Engineer: The target is a lipocalin-like protein from Nocardia, with this sequence: MGQATEPLSQAQARSLDLAGEWYTVVYGEPAAPAAILQVVRGNRHIDVTFPDDHGRPVLTFDFRQIDDDRMFLTTVTRWEYGADSARSMSDADVVDKLSYREDGTVHRDLRDQRTHERTTTDFAEVDVNGNWEPVPVFGDWASIARRDR

The starting design is a 93-residue minibinder: DDDDDVVKFFFKEDGDLEIFYFKENGVYNLVIKPSKELKEYLKDEDNRNKFVDFLFFLARGVGEEDFKNKVDYEKIEKKAKEFGFEELLELLR

How does it sit?

Analyst: The binder's second strand pairs with a target strand, its Y28, L30 and I32 making backbone hydrogen bonds to target G28, V26 and T24. Binder F20 and V31 rest against the target helix around A13. The binder's third helix lies across the target's sheet and loops, placing V52 and F56 against target I36 and T49. All structures and binding effects here are computed and have not been tested experimentally.

Engineer: Call the best design at any point the parent sequence. Does V31H+D53W leave the target bound more firmly?

Analyst: No, far less firmly, by prediction. On the binder's second strand, H31 keeps target Y23 and reaches F138, but loses valine's packing on A13 and V25. On the third helix, W53 lies along the target loops near R56 and R87, giving up aspartate's hydrogen bond to the M89 backbone. The pose shifts, and either mutation could be responsible.

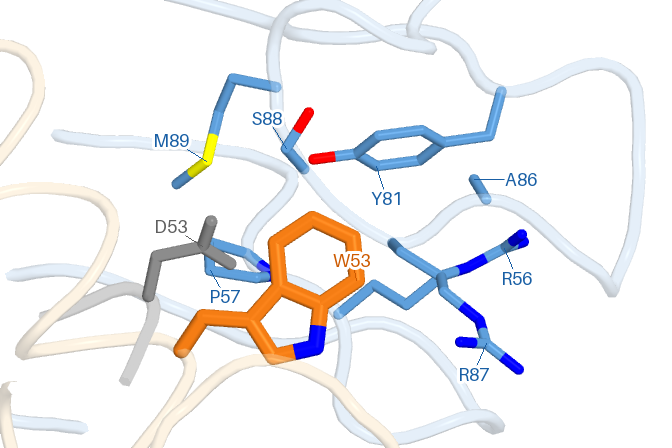
D53W beside target R56, P57, R87, S88 and M89, with the old side chain gray, the new one orange and target residues blue. Throughout, dashed lines are the polar contacts of just the one model drawn; only those that persist from model to model count as bonds in the text.

Engineer: With K39A, would the binder hold on more firmly?

Analyst: Yes, the model has it holding more firmly. Binder K39, in the second helix, only grazes target E21, and alanine makes no lasting contact. Alanine suits a helix, which may help, but the contacts don't explain the gain. K39A joins the parent sequence.

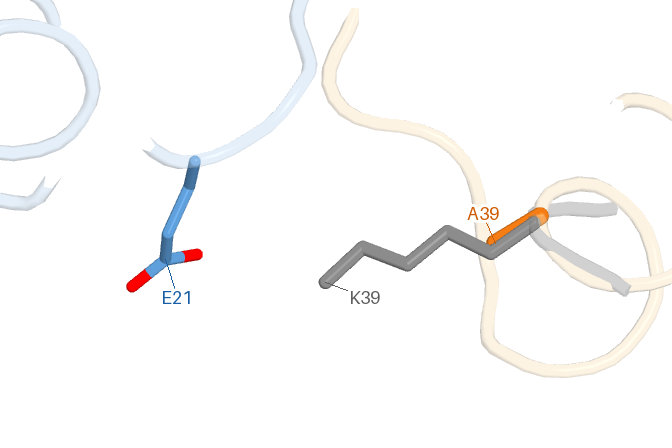
K39A near target E21.

Engineer: I only have budget for variants that improve binding. Does N29I qualify?

Analyst: It doesn't; predicted binding goes down. Binder N29, on the pairing strand, packs against target V25 and hydrogen-bonds to W141. Isoleucine touches G139 and W141, but its side chain cannot hydrogen-bond, which plausibly accounts for the drop. Binder V31 also loses target V25.

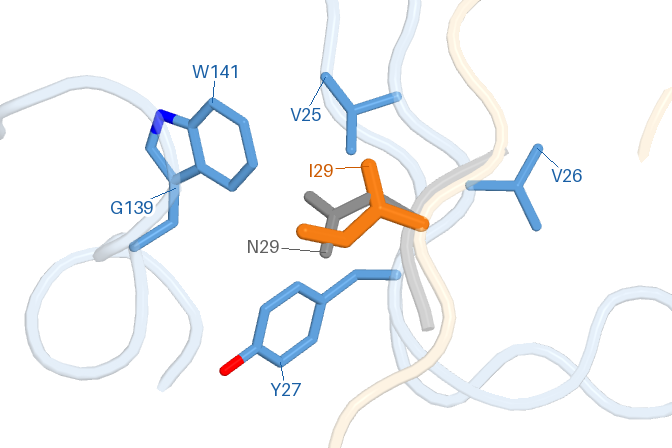
N29I among target V25, Y27, G139 and W141.

Engineer: Is the target bound more firmly with K12G than with the parent sequence?

Analyst: No, the estimate is less firmly. Binder K12 sits in a loop and just brushes target G2 and Q3, while glycine has no stable contact. Elsewhere, binder R48 gains target Q38 and binder V31 loses V25. Glycine may loosen the loop, though the contacts give no clear cause.

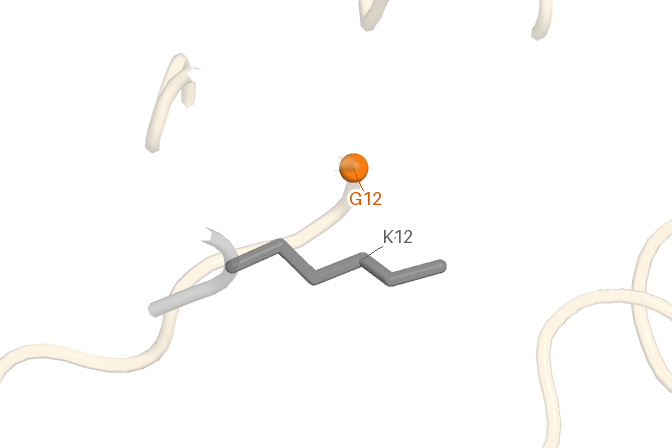
K12G with the old binder laid onto the new pose and no target residue close enough to draw.

Engineer: Would F20M give a firmer hold?

Analyst: No, a much weaker one is predicted. Binder F20, on the first strand, lies against target L8, Q12, A13 and L16. Methionine keeps these except Q12, and binder V31 again loses V25. A flat, rigid ring probably covers this helical surface better than a flexible chain, even a hydrophobic one.

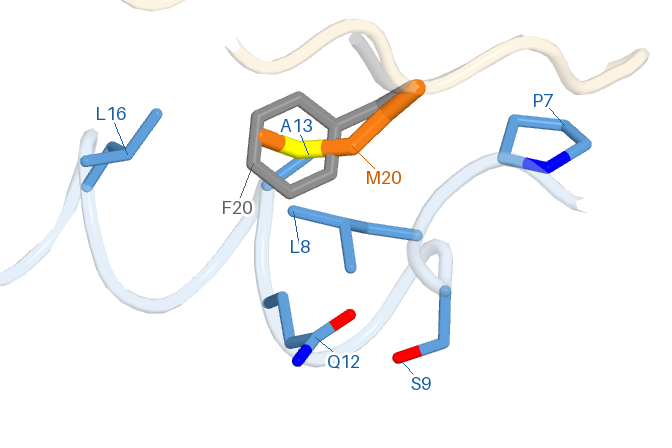
F20M beside target L8, Q12, A13 and L16.

Engineer: Does Y28D+N49Y earn a place in the budget?

Analyst: It does; predicted binding goes up. Binder D28 preserves the backbone hydrogen bond to target G28 and trades packing on E29 for P30, although it now sits near E29's like charge. On the third helix, N49 already touches target W79 and M89, and tyrosine adds T60. A larger ring against those aromatic and hydrophobic neighbors is an attractive explanation, but neither mutation is tried alone. Both enter the parent sequence.

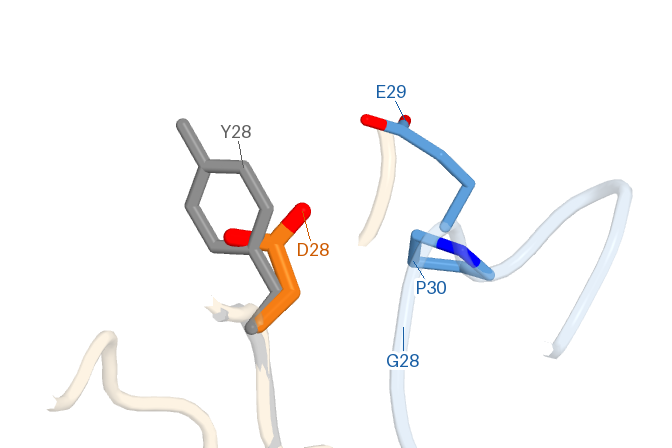
Y28D beside target G28, E29 and P30.

Engineer: Does D14N leave the target more firmly bound?

Analyst: No, far less firmly in the prediction. Binder D14 is a loop residue without persistent target contact, yet with asparagine there is no reliable pose. The charge may matter to the binder's own loop, but the interface contacts offer no explanation.

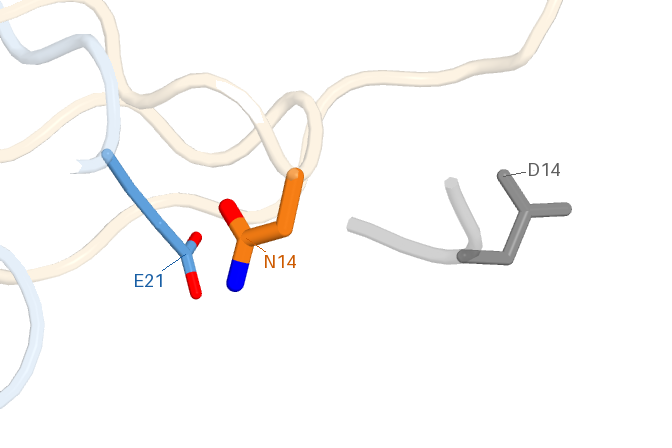
D14N near target E21, with the variant laid onto the parent sequence's pose.

Engineer: And would D14N+F51Y hold more firmly than the parent sequence?

Analyst: No, it is expected to hold far less firmly. Binder F51, on the third helix, packs against target T24, and tyrosine adds a hydroxyl to that ring. No trustworthy pose emerges. Since D14N alone does the same, this says little about F51Y.

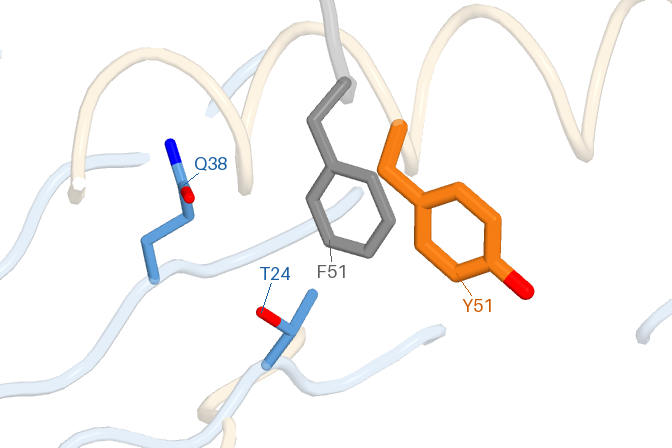
F51Y near target T24 and Q38, with the variant laid onto the parent sequence's pose.

Engineer: Does N29E+F83M qualify as an improvement?

Analyst: It doesn't; predicted binding falls sharply, and the placement is too uncertain to read new contacts. In the parent sequence, binder N29 touches target V25 and Y27 and bonds to W141, while F83, on the fourth helix, rests on target R87. Glutamate brings extra length and charge to a fairly hydrophobic spot, and methionine removes a ring from beside an arginine. Either could hurt.

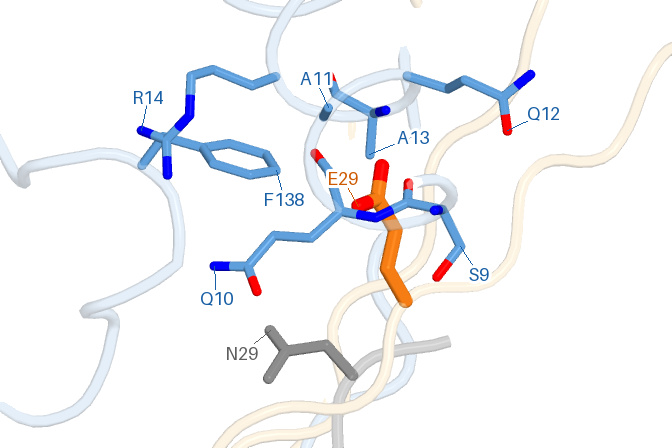
N29E with the variant laid onto the parent sequence's pose, showing target S9 through R14 and F138.

Engineer: Is binding any firmer with V52I+G61A?

Analyst: No, it is modeled as less firm. Both lie on the binder's third helix. I52 touches the same target I36, Q38 and T49 as valine, and position 61 has no steady contact either way. However, binder A59 loses target A31, and binder R60 loses its packing and hydrogen bond with target G55. Added bulk at either position may nudge the end of the helix away.

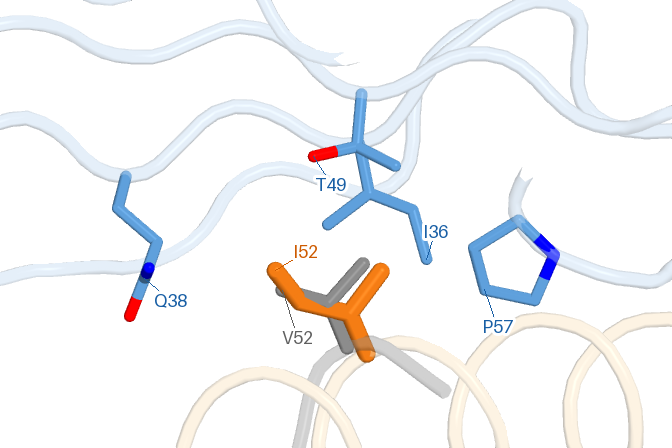
V52I among target I36, Q38, T49 and P57.

Engineer: Would the binder grip more firmly with F22M+D53Q?

Analyst: No, the computed grip is far weaker, with no dependable pose. Binder F22, on the first strand, normally packs against target Q10 and F138, and binder D53 fits against P57, S88 and M89. The variant removes a ring at one site and replaces a short, charged hydrogen-bond acceptor with a longer, neutral chain at the other. Their effects can't be separated.

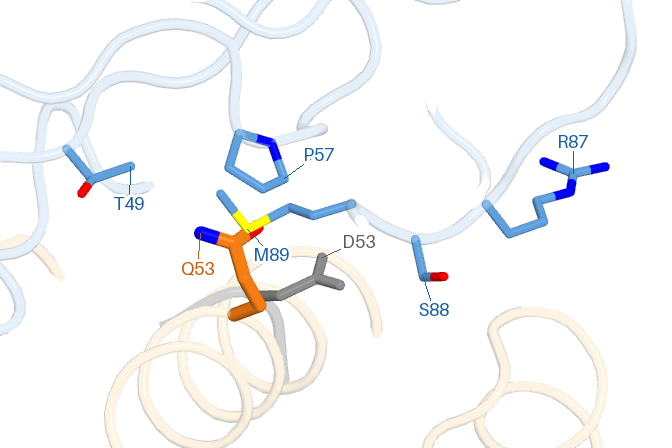
D53Q near target P57, R87, S88 and M89, with the variant laid onto the parent sequence's pose.

Engineer: Is V6I worth funding?

Analyst: It isn't; predicted binding drops steeply. Binder V6, in the first helix, touches target P30 and A31 in the starting design, but neither valine in the parent sequence nor isoleucine keeps a steady contact. The pose moves and binder V31 loses target V25. The contacts don't reveal why one extra carbon matters so much.

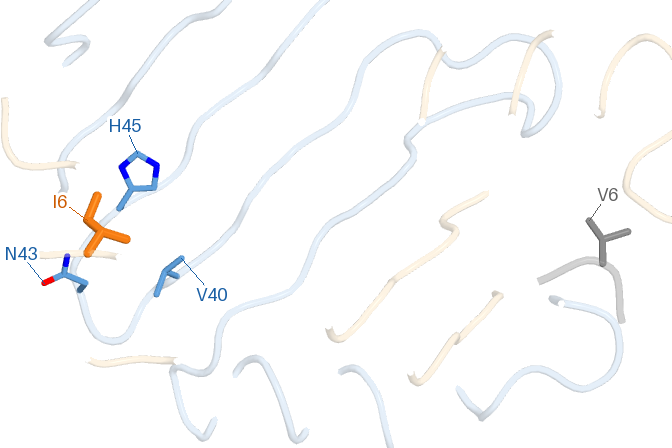
V6I with the old binder laid onto the new pose, showing target V40, N43 and H45.

Engineer: Does K50E+F51Y bind the target more firmly?

Analyst: No, far less firmly, according to the model. On the third helix, binder K50 has no regular target contact, and glutamate only skims M89. Y51 keeps target T24, hydrogen-bonds to it and reaches Q38. But binder V52 loses Q38, V31 loses V25, and R60 loses its bond to the G55 backbone, while binder E45 comes near the like-charged target D62. The new hydrogen bond apparently doesn't offset this disruption, whichever mutation causes it.

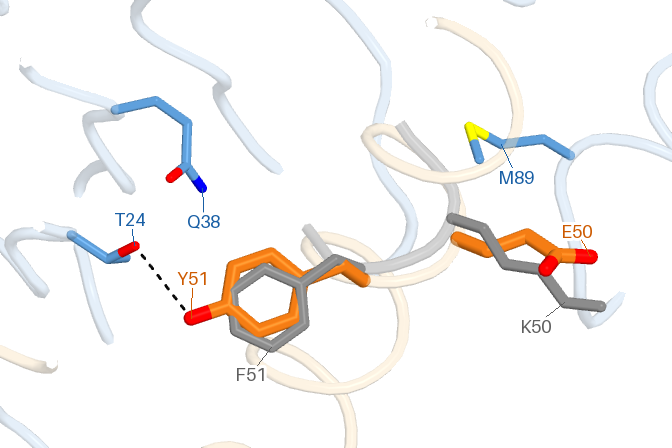
F51Y and K50E beside target T24, Q38 and M89.

Engineer: Would D53K+F56Y make the hold firmer?

Analyst: No, the predicted hold is much weaker. Binder K53 gives up the M89 backbone bond, which lysine cannot accept, and touches only target G55. Binder F56 nestles among target P33, A35, I36, T49, F50, P51 and P57. Tyrosine keeps just the P33 and P51 contacts from that set, touches target D53 and G55, and bonds to the target D52 backbone. The pose shifts, and new contacts from binder A39 and Y49 accompany losses at V31, R48 and V52. The hydroxyl may suit this largely nonpolar pocket poorly, though lysine could equally drive the shift.

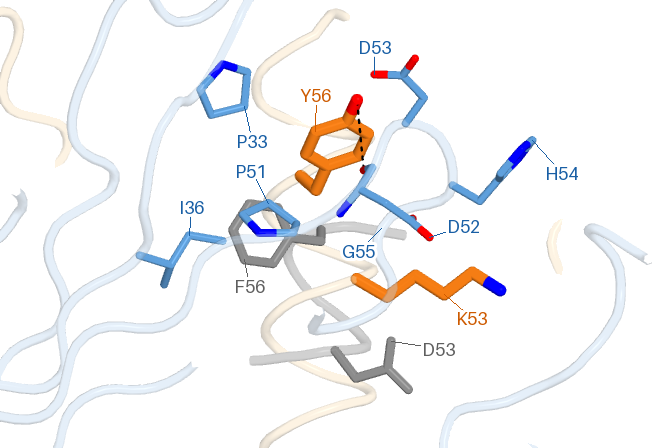
F56Y and D53K near target P33, I36, P51, D52, D53 and G55.

Engineer: Does V52F make the cut?

Analyst: It doesn't; expected binding goes far down, and the binder has no convincing placement. Valine fits against target I36, Q38 and T49, where a phenyl ring probably lacks room. That agrees with the milder decline for isoleucine, although G61A accompanies that mutation.

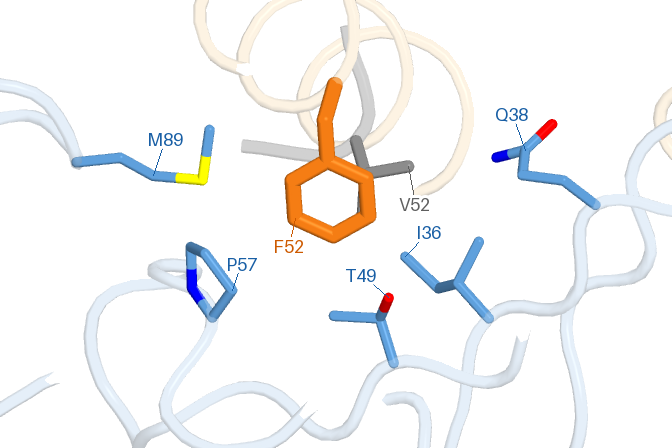
V52F among target I36, Q38, T49, P57 and M89.

Engineer: Does I32V+F56G leave the target more firmly held?

Analyst: No, far less firmly by prediction. Binder V32 retains the backbone bond to target T24, but G56 vacates the pocket, scarcely reaching target I36 and G55. The pose shifts, binder R60 loses its bond to G55, and binder E45 approaches target D62. Losing the ring, and putting glycine in a helix, seems the likelier cause, but I32V isn't tested separately.

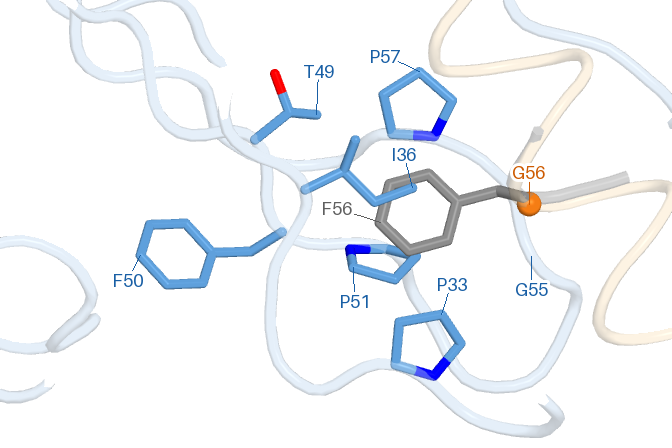
F56G among target P33, I36, T49, F50, P51 and P57.

Engineer: Which design comes out best, and what does this target want?

Analyst: The best is Y28D+K39A+N49Y, with a confidently modeled interface and better predicted binding than the start: DDDDDVVKFFFKEDGDLEIFYFKENGVDNLVIKPSKELAEYLKDEDNRYKFVDFLFFLARGVGEEDFKNKVDYEKIEKKAKEFGFEELLELLR

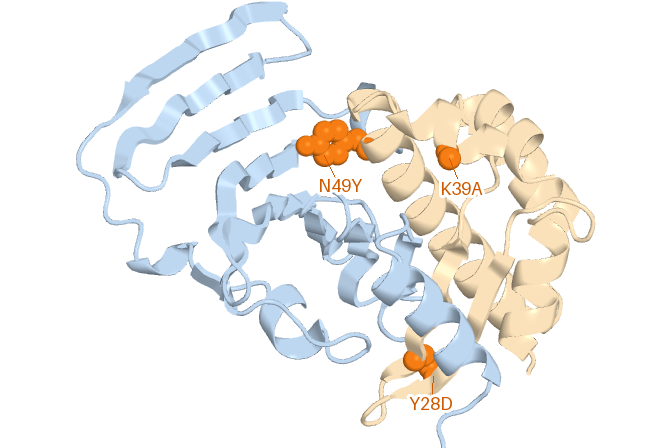
The whole final complex, with the target pale blue, the binder pale orange and side chains that differ from the start as orange spheres.

Analyst: The predictions favor keeping the backbone pairing at binder positions 28, 30 and 32, with a small, neutral hydrogen-bonding residue at 29 for target W141 and a compact hydrophobe at 31. They favor phenylalanine at 20 against the target helix. On the binder's third helix, they favor a small branched residue at 52, aspartate at 53 for the target M89 backbone, and phenylalanine at 56 in the proline-lined pocket, with R60 reaching target G55. The evidence for 31, 53 and 56 comes only from paired mutations, as does the support for Y49 with D28 and for keeping the rings at 22, 51 and 83.

They weigh against bulk at binder 52, swapping interface rings for flexible chains, and gaining a hydrogen bond at the expense of existing packing. Positions with little target contact also matter in the models, which prefer alanine at binder 39 and disfavor even conservative mutations at V6 and D14.